# Designing a nanobody against a DUF4325 domain-containing protein

The target is a DUF4325 domain-containing protein from a Deltaproteobacteria bacterium.

Target sequence: MARRARIWTWDRGNRLLDMDGPAALLAPVLETVLNGGLWREFKKFPSDTLNRLLPRVAVPSNIRRLVEIWIEEHQRAAA

Starting nanobody, numbered sequentially along its chain: QVQLVESGGGLVQSGDSLRLSCTASGRTSDLLLMGWYRQAPGKRRELVADIFPGDLILYADSVKGRFTISRDNTKDTVYLQMNSLKPEDTAVYYCNARTTSRSGRYWGKGTQVTVSS

A model of the two together, with the target as the first chain:
């Protein structure tokens, strides 16, 4: 597995997840992370993974905008 | 519309510290992030650090471990503590803010930081 991260959520515990894996597995975890404010876990998602998953999660518009800006600024930090 | 005012720049020697501050005023209720960019002569403006809600923070790799961003939400103010300064950190430092609007990006006028060897 090229890119794996250990993600903790209160409902699933620690899970080792493939960041290139299916959206069906990753999107529910990201949704819980965002709606629960688990920002330490959020940071573990690569920007390209976040971009792929964001259309598939149900989050408030302000949270969605925050993630969009995070992706943009993360690209600027790597440049 | 949001106005950003930076302060704290100056001339220091290599290894010294400086603390920058930036205060936002105007329509600040929609702020999502505040942060710092810098621009050295002849170079592109580059990200230094951002602070998002919930203490989510992003640093450029070149400053990790040396710079610390923080926020006082009661004053709409962010700080950049710059430790172990190097000549390569010499630049005009600009405060930046983003809002919920896609067009809501605001810049301060900048504050000069000069680090002599």
């Amino acid at each position: 597995m090229a890119r794996r991260a250990r993600i903790w959520t209160w409902d699933r515990g620690n899970r080792l997840l493939d960041m290139d894996g299916p959206a069906a597995l990753l999107a529910p975890v990201l949704e819980t992370v965002l709606n629960g404010g688990l920002w330490r876990e959020f940071k573990k998602f690569p920007s390209d993974t976040l971009n792929r998953l964001l259309p598939r999660v149900a989050v408030p518009s302000n949270i969605r905008r925050l993630v969009e800006i995070w992706i943009e600024e993360h690209q600027r930090a790597a440049a | 519309q949001v106005q950003l005012v930076e302060s704290g720049g100056g001339l220091v020697q290599s290894g010294d510290s400086l603390r920058l501050s930036c205060t936002a005023s105007g329509r600040t209720s929609d702020l999502l992030l505040m942060g710092w960019y810098r621009q050295a002569p002849g170079k592109r403006r580059e990200l230094v650090a951002d602070i998002f809600p919930g203490d989510l923070i992003l640093y450029a790799d070149s400053v990790k471990g040396r710079f610390t961003i923080s926020r006082d939400n009661t004053k709409d103010t962010v700080y950049l503590q710059m430790n172990s300064l190097k000549p390569e950190d010499t630049a005009v430092y600009y405060c930046n803010a983003r809002t919920t609007s896609r067009s809501g990006r605001y810049w301060g006028k900048g504050t000069q930081v000069t680090v002599s060897s």

Every structure here is predicted, and every binding outcome is computed from those structures rather than measured.

## Step 1: I57L

Q: What happens when I57L exchanges one branched hydrocarbon for another in the binder's CDR2?

A: Predicted affinity is about the same. Either residue only grazes target W70, so side-chain shape probably matters little here. Binder Y37 gains a hydrogen bond to target R76 without evident benefit, and the starting nanobody remains the best design so far.

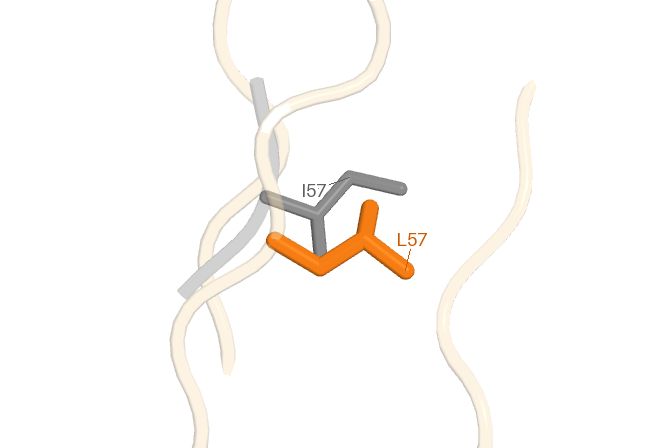
I57L, with no target residue near enough to draw; close-ups show the old side chain in gray, the new one in orange and target residues in blue. Only one of the repeated predictions is pictured each time, with dashes for its possible hydrogen bonds; the text counts only contacts that most of the models share.

## Step 2: L56Y

Q: How does the neighboring CDR2 position respond to an aromatic ring, as in L56Y?

A: The modelled interaction gets weaker. Binder L56 nestles among target W39, F42, K43 and W70, a largely aromatic patch that suits a hydrophobic side chain. With tyrosine, the binder cannot be placed reliably on the target. Its bulk or polar hydroxyl may fit poorly, and leucine stays.

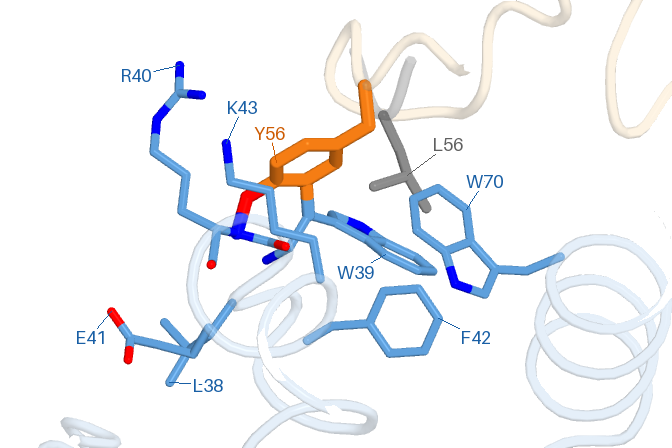
L56Y beside target residues including W39, F42, K43 and W70.

## Step 3: L56F

Q: What does L56F, the same ring without the hydroxyl, do?

A: Predicted affinity is lower than for the best design so far. Again no dependable binding arrangement emerges, so the hydroxyl alone cannot explain step 2. A large, flat ring probably matches this patch less well than leucine's branched shape.

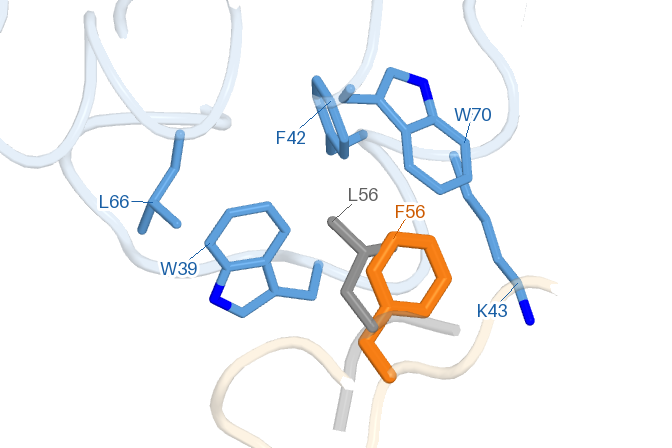
L56F with target W39, F42, K43, L66 and W70.

## Step 4: L56A

Q: How does a small side chain fare there, with L56A?

A: The modelled interaction weakens, and L56 is kept. The binder's placement is uncertain, but alanine is probably too short to reach the target rings that leucine touches. Together, the variants suggest that this position needs a particular size and shape as well as hydrophobicity.

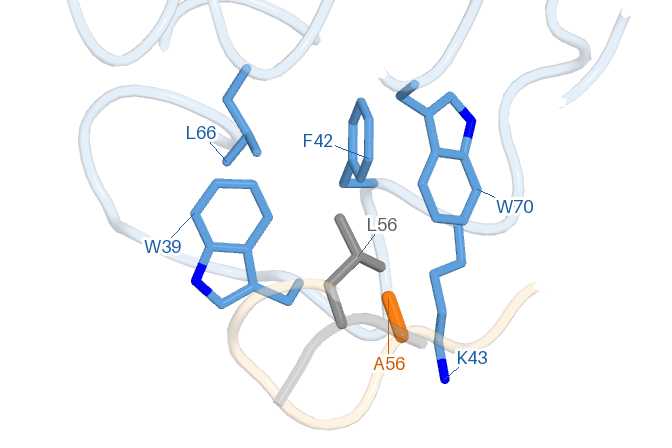
L56A with target W39, F42, K43, L66 and W70.

## Step 5: G54N

Q: G54N gives a CDR2 glycine an amide side chain. What follows?

A: Predicted affinity is higher, and G54N is carried forward. Glycine hardly reaches target W39, whereas asparagine rests against it. Covering more of that broad ring plausibly accounts for the gain, even though binder R102 loses its packing on target R65 and its salt bridge to target E68.

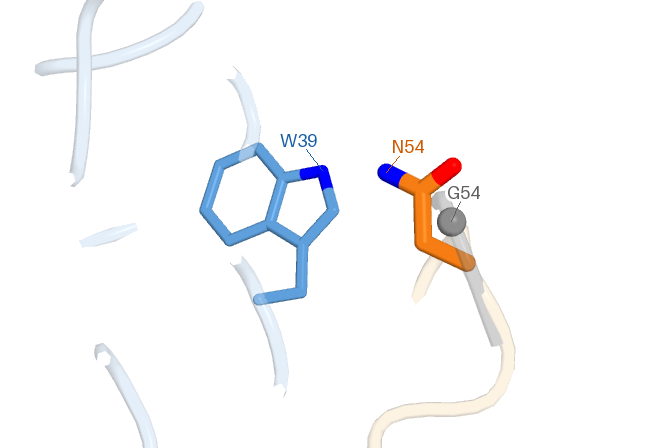
G54N next to target W39.

## Step 6: R102H

Q: With N54 in place, what is the effect of R102H in the binder's CDR3?

A: The modelled interaction gets stronger, making this the best design so far. Arginine only brushes target R65, while the histidine variant forms a backbone hydrogen bond to it. A shorter, mostly neutral residue may let the loop settle more easily beside that positive charge.

Other shifts may contribute. Binder L32 now meets target L66, and binder R105 pairs with target E72 and leans on target R76, although binder R98 loses its salt bridge to target E73.

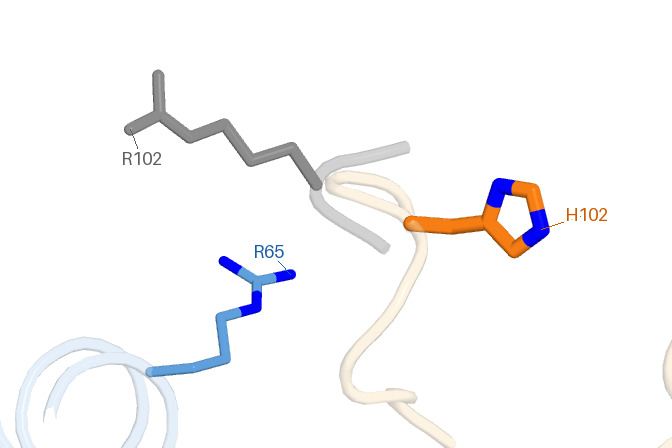
R102H next to target R65.

## Step 7: L33Y

Q: What comes of placing tyrosine in CDR1 through L33Y?

A: Predicted affinity is far lower, so the substitution is dropped. Binder L33 lies against E73 on a target helix, and the variant yields no trustworthy model of the complex. There may be too little room for a ring at this contact.

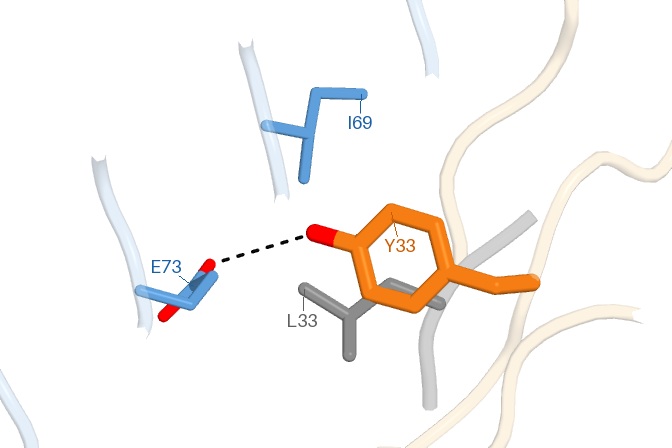
L33Y with target I69 and E73.

## Step 8: T99S

Q: T99S removes a methyl group from CDR3. How does the design respond?

A: The modelled interaction becomes weaker, and T99 stays. Threonine makes only glancing contact with target R65 and I69, while the serine variant has a backbone hydrogen bond to R65. These contacts do not explain the decline, a reminder that an added hydrogen bond need not improve a design.

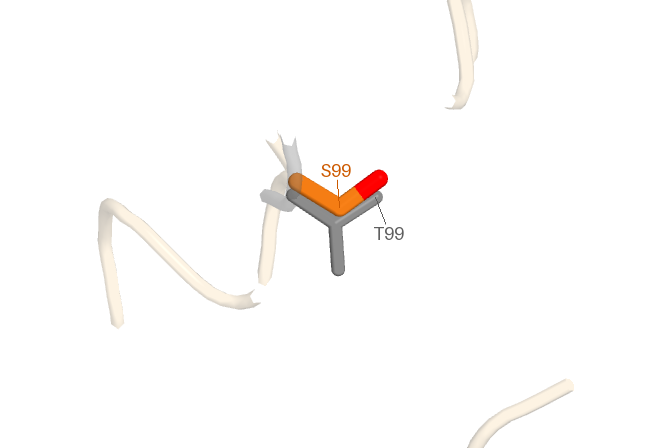
T99S, with no target residue close enough to appear.

## Step 9: N54G

Q: Now that the binder carries H102, what happens if N54G restores the original glycine?

A: Predicted affinity is lower. Position 54 loses its hold on target W39 and has no consistent partner, while binder L32 loses its packing on target L66. This reversal supports the reading of step 5, and N54 is retained.

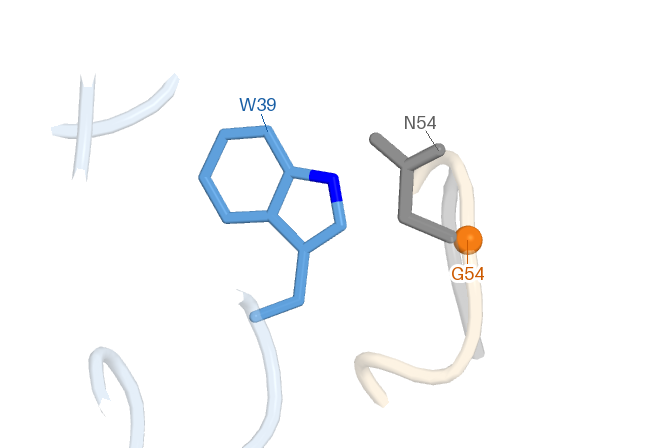
N54G next to target W39.

## Step 10: T100Q

Q: How does a longer polar side chain in CDR3, T100Q, affect the design?

A: It strengthens the modelled interaction and joins the best design so far. Threonine scarcely meets target R65, but glutamine lies against target N62 and R65, with a backbone hydrogen bond to the latter. Its reach and uncharged amide probably suit this polar stretch of helix. Binder R98 also regains its salt bridge to target E73, while binder L32 gives up its packing on target L66.

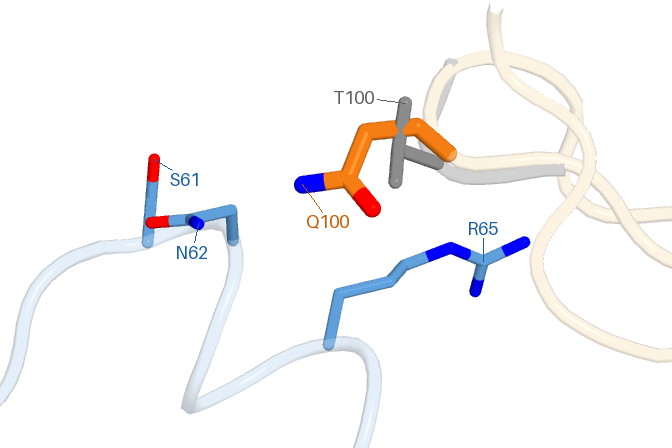
T100Q with target S61, N62 and R65.

## Step 11: L32Y/D50E/L56K

Q: What is the combined effect of L32Y/D50E/L56K, spanning CDR1 and CDR2?

A: The modelled interaction gets much weaker, and none of these is kept. Beforehand, binder L32 touches target R65, binder D50 sits against the like-charged target E73, and binder L56 occupies the aromatic patch. Afterward, the binder has no reliable placement.

Lysine at 56 is a reasonable suspect, since it would put a positive charge in a hydrophobic site beside target K43. The substitutions arrive together, however, so their effects cannot be separated.

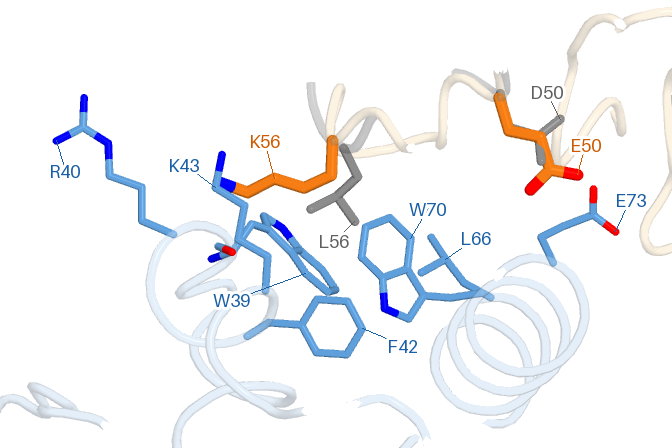
L56K and D50E, with the variant laid onto the earlier design's pose, near target residues including W39, K43, W70 and E73.

## Step 12: R98I

Q: R98I replaces a charged CDR3 residue with a hydrophobic one. What is the result?

A: Predicted affinity is much lower, so R98 remains. The arginine rests on target I69 and forms salt bridges with target E72 and E73, despite lying near the positive target R65. Isoleucine cannot make those bridges, and the variant's position on the target is uncertain. Pairing with the glutamates seems to outweigh any repulsion from R65.

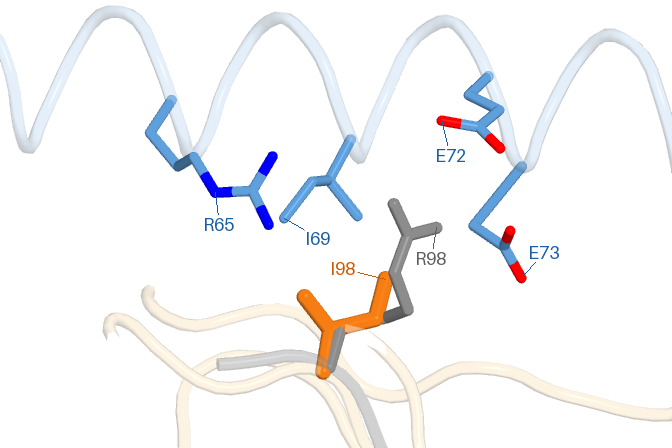
R98I, with the variant laid onto the earlier design's pose, beside target R65, I69, E72 and E73.

## Step 13: D50E/N54M/Q100D

Q: How does the binder fare with D50E/N54M/Q100D across CDR2 and CDR3?

A: The modelled interaction is far weaker, and the set is discarded. Binder E50 remains against the like-charged target E73, and binder M54 still touches target W39. Binder D100 keeps the backbone hydrogen bond to target R65 but loses glutamine's packing on N62 and R65.

Binder T99 and H102 also lose backbone hydrogen bonds to target R65, and binder R105 loses its salt bridge to target E72. CDR3 appears to loosen despite gaining a charge opposite to that of R65, though no single substitution can be blamed.

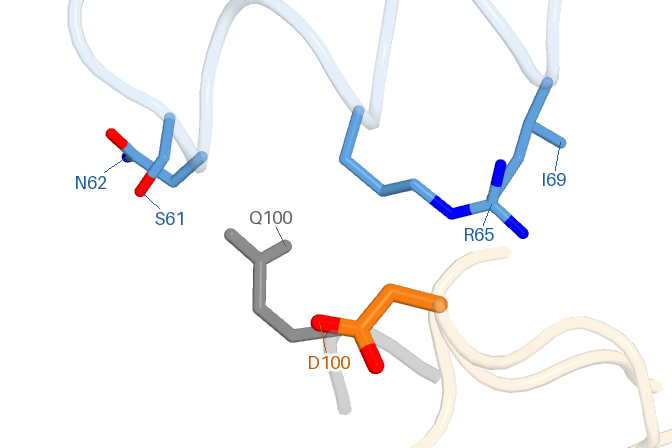
Q100D with target S61, N62, R65 and I69.

## Step 14: L31I/P53T/D55G

Q: What does L31I/P53T/D55G, in CDR1 and CDR2, do to the design?

A: Predicted affinity is higher, and all three substitutions are carried forward. Binder positions 31 and 55 have no consistent target contact before or after, and T53 only skims target L66, on which proline had rested.

The new contacts appear nearby: binder F52 and N54 settle against target L66, and binder L58 against target W70, although binder R105 loses its salt bridge to target E72. Removing a proline and adding a glycine may let CDR2 fit more closely, but no individual contribution is isolated.

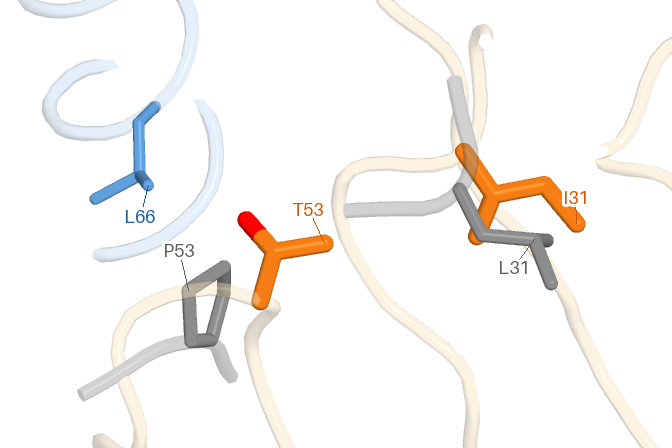
P53T and L31I, shown with target L66.

## Step 15: Q100H

Q: What happens when Q100H trades the CDR3 amide for an imidazole ring?

A: The modelled interaction weakens, so Q100 is kept. Glutamine lies against both target N62 and R65, whereas histidine keeps only N62. The stiffer ring seems less able to span the two.

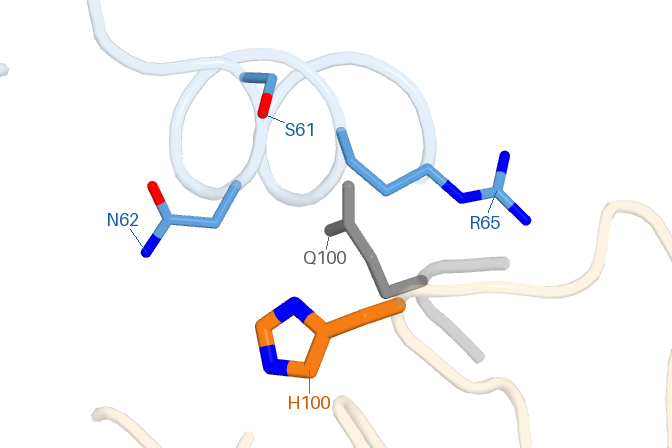
Q100H with target S61, N62 and R65.

## Step 16: L32F/L58Y/T99V

Q: L32F/L58Y/T99V makes a substitution in each CDR. How does it compare with the best design so far?

A: Its predicted affinity is far lower, and it is set aside. Before the change, binder L32 rests on target R65 and I69, which binder T99 only brushes, and binder L58 lies along target W70, E73 and H74. The variant gives no dependable complex. Rings replacing leucines may crowd the interface, as suspected at positions 33 and 56, but none of these substitutions is tested alone.

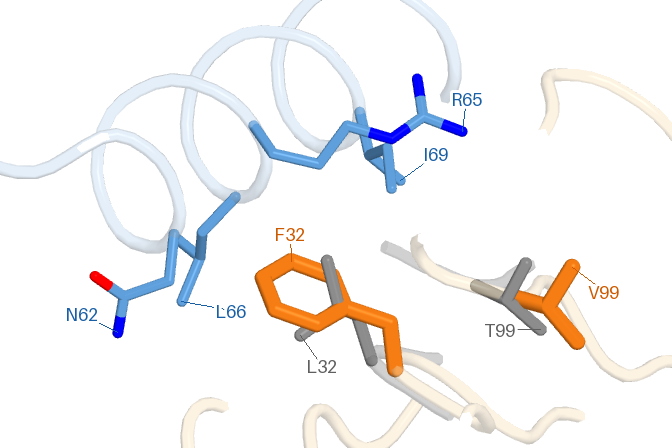
L32F and T99V with target N62, R65, L66 and I69.

## The resulting design

The best design overall comes from step 14 and carries L31I/P53T/G54N/D55G/T100Q/R102H. Its interface is confidently modelled, and its predicted affinity is far higher than that of the starting nanobody.

Final sequence: QVQLVESGGGLVQSGDSLRLSCTASGRTSDILLMGWYRQAPGKRRELVADIFTNGLILYADSVKGRFTISRDNTKDTVYLQMNSLKPEDTAVYYCNARTQSHSGRYWGKGTQVTVSS

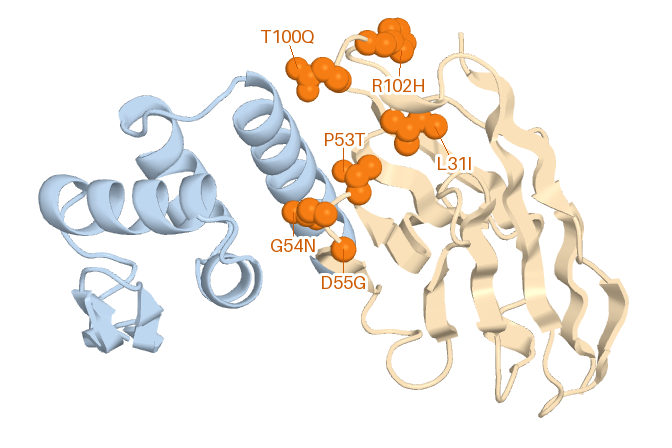
The whole final complex, with the target in pale blue, the binder in pale orange and side chains that differ from the start as orange spheres.

## What this target wants from a binder

The predictions favor closely fitted hydrophobic side chains along the target's helices. Binder L56 covers target W39, F42, K43 and W70, and outperforms both aromatic rings and alanine. Binder L32, L33, F52 and L58 line the target helix from R65 to H74, with framework Y37 and L47 extending the contact to target R76 and A77. At binder position 54, asparagine against target W39 is preferred to glycine, while I31, T53 and G55 are supported only as a group.

In CDR3, the predictions favor positive charge toward the target's glutamates: binder R98 pairs with E72 and E73, and binder R105 with E73. Around target N62 and R65, they favor largely uncharged polar residues, specifically binder T99, Q100 and H102.

They disfavor resizing binder L56, placing tyrosine at 33 and replacing R98 with isoleucine. Aromatic rings at 32 or 58, glutamate at 50, lysine at 56 and aspartate at 100 also call for caution, though that evidence comes only from combined substitutions.